How does a protein grip a row of helices whose greasy side chains lie right beside charged ones? Leucine and isoleucine favor being covered, while glutamate and arginine give up their water reluctantly unless they get polar partners in return. That is the problem posed by our target, a four helix bundle protein from Lactobacillales.

The target sequence: MPIYPSKRNWLGSYRSAFNDFKPRLANIRLRIDDLAHQVNINKENPSYRCEPLREILGNHKMTLTKSLNYFEALSRNATEEVKITEEYRECLEFIRGIQLYLERVGLLSRIVNQMIESK

The starting binder, a nanobody: EVQLVESGGRLVRTGGSLRLSCAASGYIFMLYYMGWFRQAPGKEREVVAAISGSGRFTWYADSVKGRFTISRDNAKNTVYLQMNSLKPEDTAVYYCARLPFFGFGKISASEVKYWGQGTQVTVSS

A model of the two together, with the target as the first chain:
């Protein structure tokens, strides 16, 4: 049978990761929202150079995917004692938030590719 | 610029069904989350349902879970609210809204900048 971390160790790992990733993910959110706005207002602008956005969005996707994989693994390693904690509920909400960011990056990437191809 | 136009509101009997539509224009529809709100007489506008840009993620107020379904058609720039098992308490003006991002936060009417004109739903006994 696999050995899961104790409640104390799980909470320590969760809190450390949350404090590390939360400010980075908040910054990525702001950048994604700004890019979405810029693409929206420039959708009819043939002079708008959206080609550099491919790499930027790819880098955000990679960071979001790494964060998602970490927190999903953490949630899978939770014992029943951990699952009744507020921290576990926060973890699940955080996972859902990352998934929403990844959807937005994917949609924005599709639009950027279409804009490039239509030029 | 941004325009949201609701339609489909009418009088229905308790237990009936109704589908609301919201036609959107003036922006890249699939980039934005959409929501339905409602306002009963003398009450504040409250969120009913929300949907992510692709339609993959949805949220419902507890009072409508299992009865209402939000959906969207990105090819038609339209968001829908299917309302089943209607109750007199569902009587309200229903508003379509373009939502800000709702990642880790709550969905609140105070954060909404873009509203439709509203469509009246009345549920009789």
């Amino acid at each position: 049978m696999p050995i899961y971390p104790s409640k104390r160790n799980w909470l320590g790992s969760y809190r450390s990761a949350f404090n590390d990733f939360k400010p980075r993910l908040a910054n990525i959110r702001l950048r994604i929202d700004d890019l979405a706005h810029q693409v929206n207002i420039n959708k009819e602008n043939p002079s708008y150079r959206c080609e550099p956005l491919r790499e930027i969005l790819g880098n955000h996707k990679m960071t979001l995917t790494k964060s998602l994989n970490y927190f999903e693994a953490l949630s899978r390693n939770a014992t029943e004692e951990v699952k009744i904690t507020e921290e576990y509920r926060e973890c699940l909400e955080f996972i859902r938030g990352i998934q929403l960011y990844l959807e937005r990056v994917g949609l924005l990437s599709r639009i950027v590719n279409q804009m490039i191809e239509s030029k | 610029e941004v325009q949201l136009v609701e339609s489909g509101g009418r009088l229905v009997r308790t237990g009936g069904s109704l589908r609301l539509s919201c036609a959107a224009s003036g922006y890249i529809f699939m980039l934005y989350y959409m929501g339905w709100f409602r306002q009963a007489p003398g009450k504040e506008r409250e969120v009913v349902a929300a949907i992510s840009g692709s339609g993959r993620f949805t949220w419902y107020a507890d009072s409508v879970k299992g009865r209402f379904t939000i959906s969207r058609d990105n090819a038609k720039n339209t968001v829908y609210l299917q309302m089943n098992s209607l109750k007199p308490e569902d009587t309200a003006v229903y508003y379509c809204a373009r939502l800000p991002f709702f990642g880790f936060g709550k969905i609140s009417a105070s954060e909404v900048k873009y509203w439709g004109q509203g469509t009246q739903v009345t549920v009789s006994s």

None of these nanobodies has been made or tested; structures and outcomes alike are computed. Numbering runs sequentially along each chain, without an antibody scheme.

In the starting model, all three binding loops reach the target. CDR1 lays Ile28, Met30 and Leu31 around target Ile111. CDR2 hydrogen-bonds to target Glu103 through Ser52 and Ser54, and CDR3 contributes Phe101, Phe102 and Phe104. Each step modifies the best binder so far, the incumbent.

Do Tyr32→Gln and Ser52→Arg make predicted binding tighter, looser or the same? Far looser. Tyr32 only grazes the target, whereas Ser52 hydrogen-bonds to target Glu103. Arginine sounds like a natural partner for glutamate, but it may be too long for this spot. The variant cannot be placed reliably, and either substitution could be responsible.

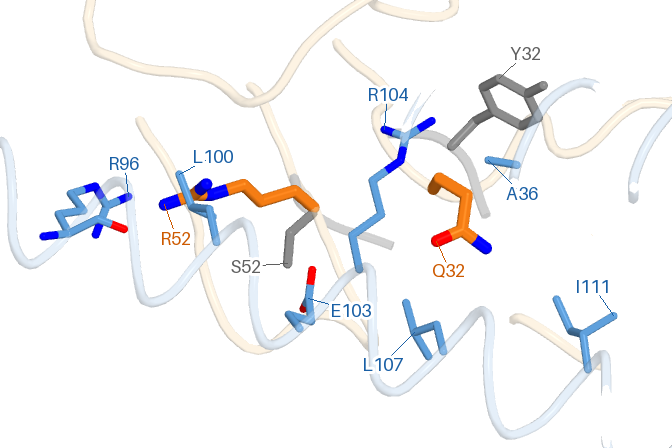
Ser52→Arg and Tyr32→Gln, overlaid on the earlier pose near target Ala36, Glu103 and Arg104, with old side chains gray, new ones orange and target residues blue. These views use one predicted model apiece and draw its polar contacts as dashes; the text counts only contacts that most of the models share.

Would Met30→Tyr with Ser54→Arg give the target a stronger partner? No, a much weaker one is predicted. Met30 rests on target Ile111, and Ser54 bonds to target Glu103 through both backbone and hydroxyl. The larger replacements may disrupt that close fit, though there is no trustworthy pose to inspect.

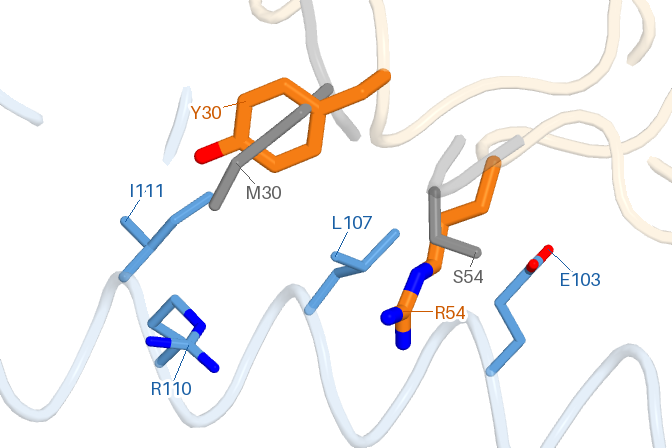
Ser54→Arg and Met30→Tyr, with target Glu103, Leu107, Arg110 and Ile111.

Which is modelled to bind more strongly, Phe102→Trp or the incumbent? The variant, so Trp102 is carried forward. Both rings lie against target Leu100, and the neighboring binder residue Phe101 gains contact with target Gly97. The broader indole plausibly covers the leucine better or helps the loop settle.

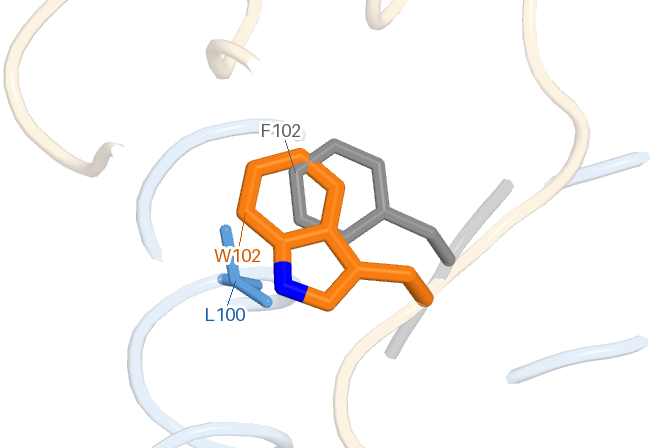
Phe102→Trp beside target Leu100.

What is the verdict on Tyr27→Gly, Met30→Leu and Tyr32→Phe? Looser predicted binding. Positions 27 and 32 remain marginal contacts, while residue 30 moves from target Arg110 and Ile111 to Leu107. The binder's Leu31 loses that same leucine, and Phe101 loses target Gly97, suggesting that the rearrangement costs more than it supplies.

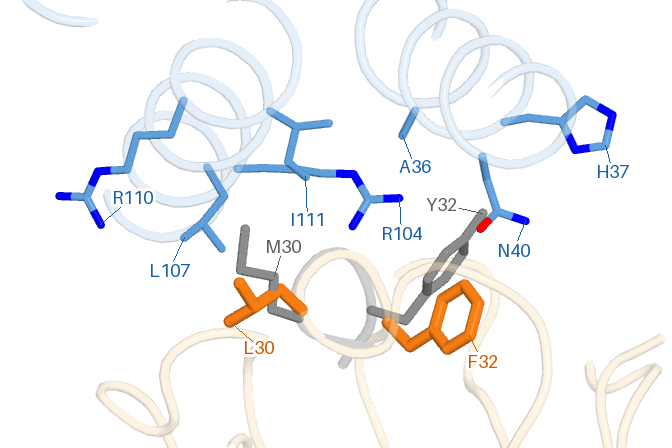
Met30→Leu and Tyr32→Phe, with target Asn40, Leu107, Arg110 and Ile111.

Do Tyr27→Arg, Phe101→Leu and Phe104→Tyr make a stronger partner? No, a far weaker one in the prediction. Position 27 still only brushes target Asn40. Leu101 picks up target Arg104 but gives up target Arg29 and Gly97, and Tyr104 keeps target Phe94 while also leaving Gly97. A helical glycine offers a shallow hollow that rings can cover, so uncovering it may be the cost.

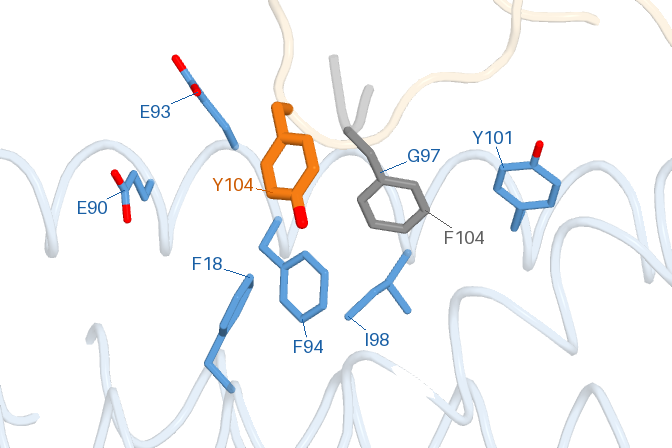
Phe104→Tyr among target Glu93, Phe94, Gly97 and Ile98.

How does Tyr33→Gly with Phe57→Gly rank against the incumbent? The incumbent is expected to bind far more strongly. Tyr33 covers target Leu100, and Phe57 spreads over target Arg96, Gln99, Leu100 and Glu103. The glycines retain almost none of this, and their flexibility may explain why binder Gly53 also loses its backbone bond to target Glu103.

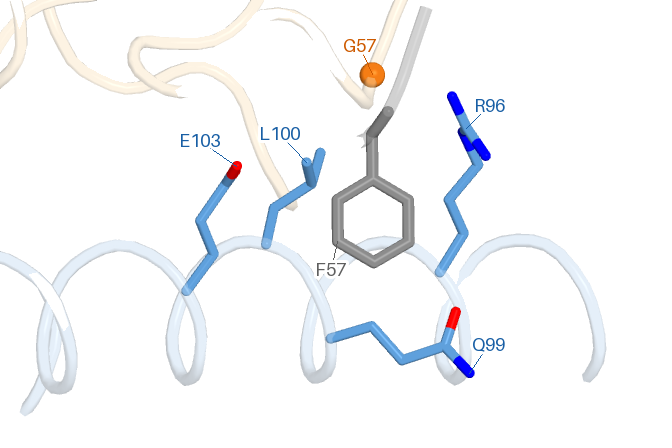
Phe57→Gly opposite target Arg96, Gln99, Leu100 and Glu103.

Tighter, looser or unchanged with Tyr27→Asn, Leu31→Val and Tyr33→Trp? Much looser, by computation. Tyr27 is peripheral, but Leu31 nestles against target Leu107, Leu108 and Ile111, and Tyr33 against target Leu100. Valine may fall short, or tryptophan may crowd its neighbors; with no dependable pose, both remain guesses.

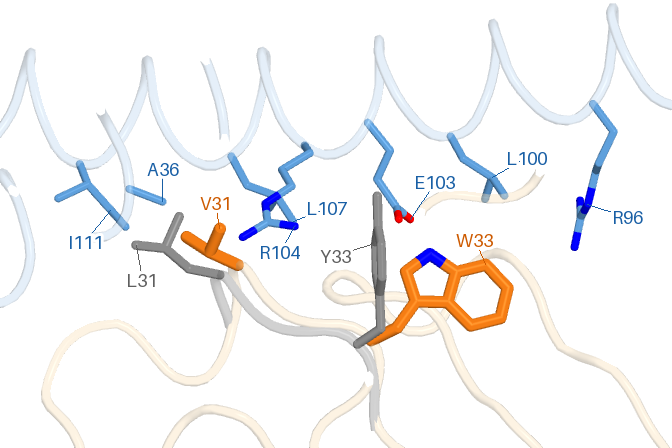
Leu31→Val and Tyr33→Trp, with target Leu100, Arg104, Leu107 and Ile111.

Does the target get a stronger partner from Met30→Trp, Ser52→His and Phe101→Met? No, predicted binding falls sharply. These alter contacts in every loop: Met30 with target Arg110 and Ile111, Ser52 with target Glu103, and Phe101 with the patch around target Tyr101. The variant's placement is too uncertain to show which matters.

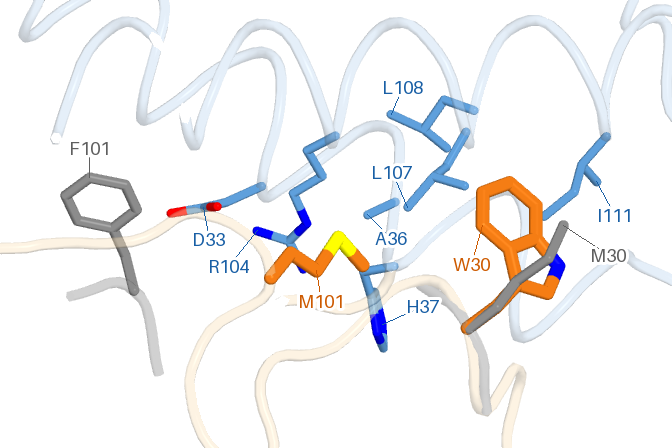
Phe101→Met and Met30→Trp, overlaid on the earlier pose near target Asp33, Arg104 and Ile111.

Between Gly105→Ala and the incumbent, which should bind more strongly? The prediction favors the incumbent. Neither residue touches the target steadily, yet binder Phe101 loses target Gly97. Glycine allows backbone shapes that alanine resists, so the effect probably travels through the loop.

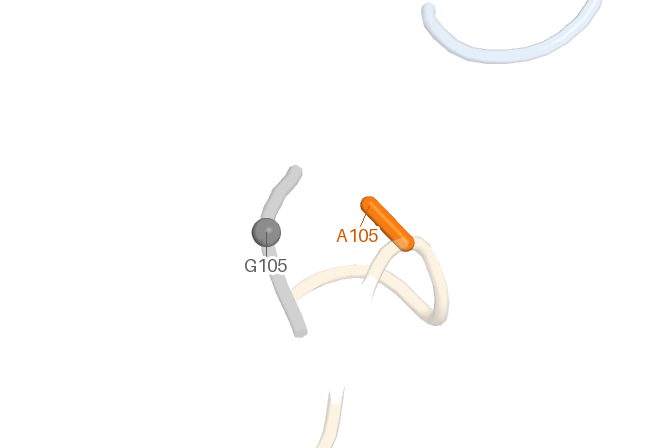
Gly105→Ala, with the old binder overlaid on the new pose and no target residue close enough to draw.

Is binding tighter, looser or the same after Ser52→Tyr, Ser54→Lys and Gly103→Asn? It is predicted to be far looser. Both serine hydroxyl bonds to target Glu103 disappear, and Lys54 brings a positive charge close to target Arg110. Asn103 merely skims target Arg29. Tyr52 does find target Leu100, and binder Trp102 gains packing, but apparently too little to compensate.

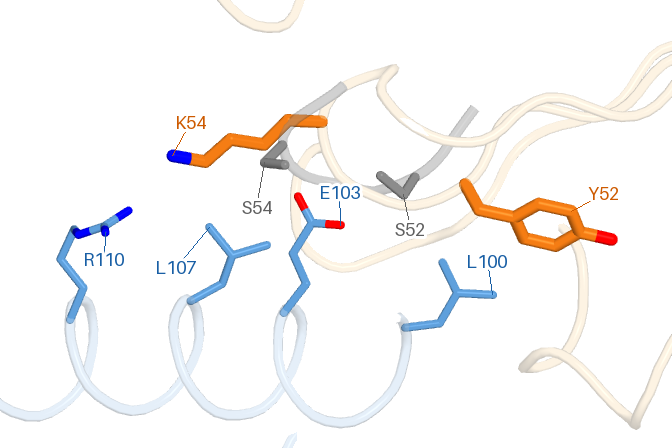
Ser54→Lys and Ser52→Tyr, with target Leu100, Glu103, Leu107 and Arg110.

Could Gly103→Gln make a stronger partner? No, a roughly equivalent one is predicted, and the incumbent stays. Glycine lightly touches target Glu93, Gly97 and Leu100, while glutamine makes no lasting contact. Some CDR3 packing is lost and binder Met30 gains target Leu107, changes that may offset each other.

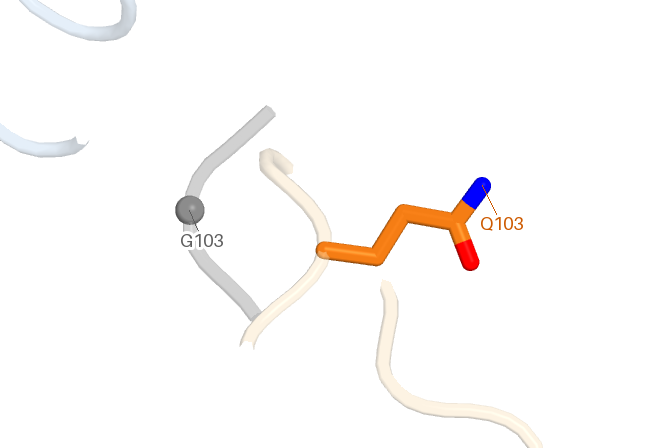
Gly103→Gln, with the old binder overlaid on the new pose and no target residue within drawing range.

Where does Ser52→Thr with Phe104→His rank? Far below the incumbent in predicted binding. Thr52 keeps the bond to target Glu103, and His104 stays on target Phe94, trading target Gly97 for a bond to the backbone of target Glu93. That looks harmless locally, but binder Leu31 and Gly53 lose their backbone bonds to target Arg104 and Glu103, respectively. The binder may sit less snugly overall.

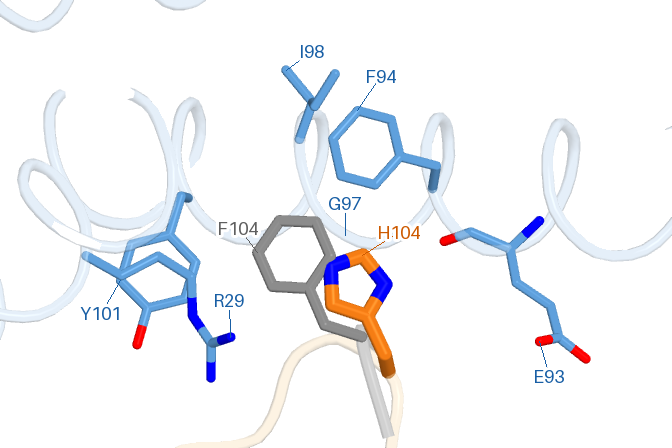
Phe104→His among target Arg29, Glu93, Phe94 and Gly97.

Do Tyr27→Ala, Leu31→Thr and Phe57→Ser tighten binding, loosen it or leave it alone? They are predicted to loosen it greatly, and no convincing pose emerges. Tyr27 has little contact to lose. Leu31 and Phe57, however, cover the patches around target Leu107 and Leu100, which smaller, polar side chains probably cover poorly.

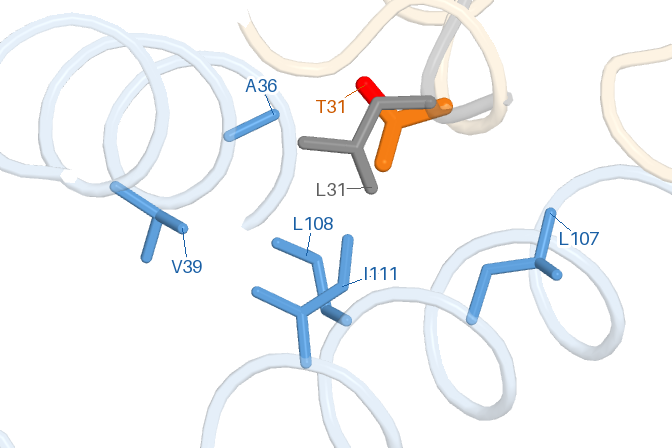
Leu31→Thr, overlaid on the earlier pose near target Leu107, Leu108 and Ile111.

Would Met30→Ile, Arg98→Lys and Phe101→His offer a stronger partner? Yes, the prediction is stronger, and this becomes the incumbent. Ile30 shifts from target Arg110 and Ile111 to Leu107, position 98 has no steady contact either way, and His101 only brushes target Arg29, Asp33 and Tyr101.

The gains appear elsewhere. Binder Tyr33 now leans on target Arg104, the backbone of binder Pro100 bonds to that arginine, and binder Phe104 reaches target Arg29, although Ser54 loses its backbone bond to target Glu103. A smaller, more polar ring at 101 may let its neighbors seat better, but no single substitution can claim the credit.

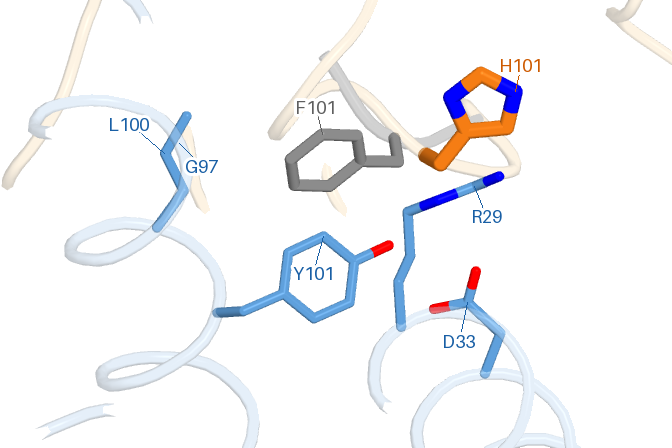
Phe101→His near target Arg29, Asp33 and Tyr101.

Which holds the target more strongly, Gly53→Asn or the incumbent? The incumbent, by a wide predicted margin. Asn53 keeps the backbone bond to target Glu103 and adds packing on target Glu103, Arg104 and Leu107. Binder Ser54 regains its backbone bond, while Ile28 loses target Val39. These contacts do not explain so large a drop; strain in a turn suited to glycine is one possibility.

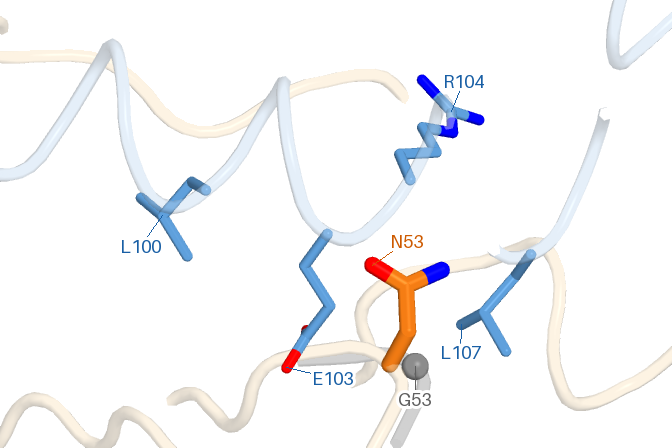
Gly53→Asn beside target Glu103, Arg104 and Leu107.

What is the call on Tyr33→His, Gly103→Leu and Phe104→Met? Looser binding in the model. His33 loses tyrosine's packing and its bond to the backbone of target Leu100, and Leu103 finds no steady contact. Met104 lies on target Arg96, leaving the pocket that phenylalanine fills among target Leu25, Arg29, Phe94, Gly97, Ile98 and Tyr101. Lost aromatic packing is a likely cause.

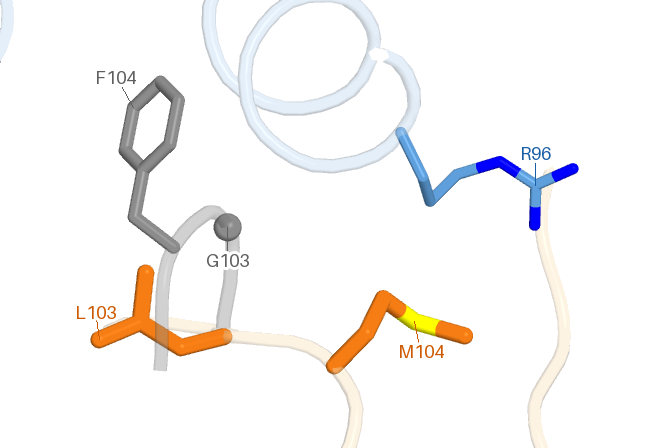
Phe104→Met and Gly103→Leu near target Arg96, with the old binder overlaid on the new pose.

Does Tyr33→Phe with Lys98→Arg give a stronger partner? Yes, in the prediction, and both are kept. Without the hydroxyl, Phe33 cannot bond to the target backbone, but it holds target Leu100 and Arg104 and adds target Tyr101. The restored Arg98 grazes target Asn40, to which binder Tyr32 now hydrogen-bonds. Backbone bonds also form from Ser54 to target Glu103 and from Trp102 to target Tyr101. Together these seem to outweigh Ile28 leaving target Val39 and Phe104 leaving target Tyr101.

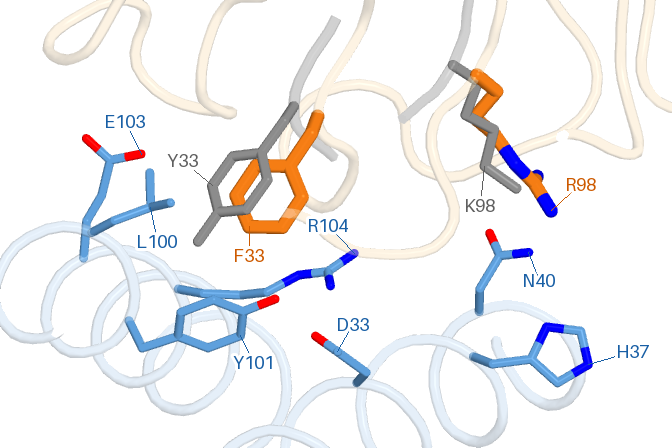
Tyr33→Phe and Lys98→Arg, with target Asn40, Leu100, Tyr101 and Arg104.

That design is the best overall, carrying Met30→Ile, Tyr33→Phe, Phe101→His and Phe102→Trp. It is predicted to bind far better than the start, with a confidently modelled interface.

Its sequence: EVQLVESGGRLVRTGGSLRLSCAASGYIFILYFMGWFRQAPGKEREVVAAISGSGRFTWYADSVKGRFTISRDNAKNTVYLQMNSLKPEDTAVYYCARLPHWGFGKISASEVKYWGQGTQVTVSS

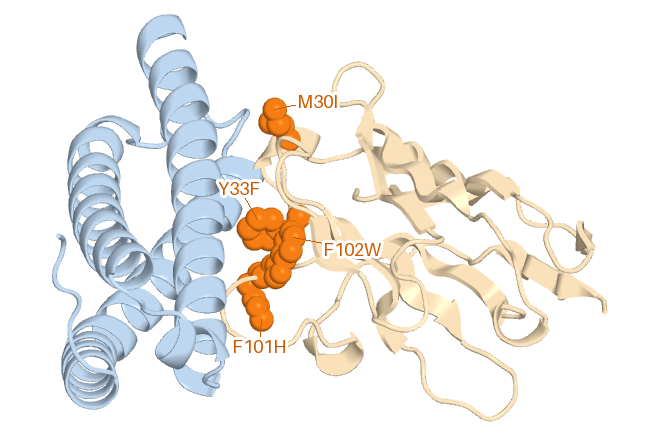
The final complex, with the target pale blue, the binder pale orange and side chains that differ from the start as orange spheres.

So what does this target want? The predictions favor hydrophobic cover along its helices. On the binder, that means aliphatic Ile28, Ile30 and Leu31 over the patch around target Leu107 and Ile111, aromatic Phe33, Phe57 and Trp102 around target Leu100, and phenylalanine at 104 against target Phe94 and Gly97. Binder position 101 can get by with a lightly touching histidine.

For the polar groups, they favor compact partners and backbone bonds: Ser52, Gly53 and Ser54 around target Glu103, and the backbones of Leu31 and Pro100 at target Arg104. Tyr32 and the Ile28 backbone attend to target Asn40, and the Thr58 backbone to target Arg96.

They argue against replacing binder Gly53 or Gly105, each tested alone. With less certainty, because those substitutions come in groups, they also discourage bulky or positive side chains at 52 and 54, smaller ones at 31 and 57, and giving up the plain phenyl ring at 104.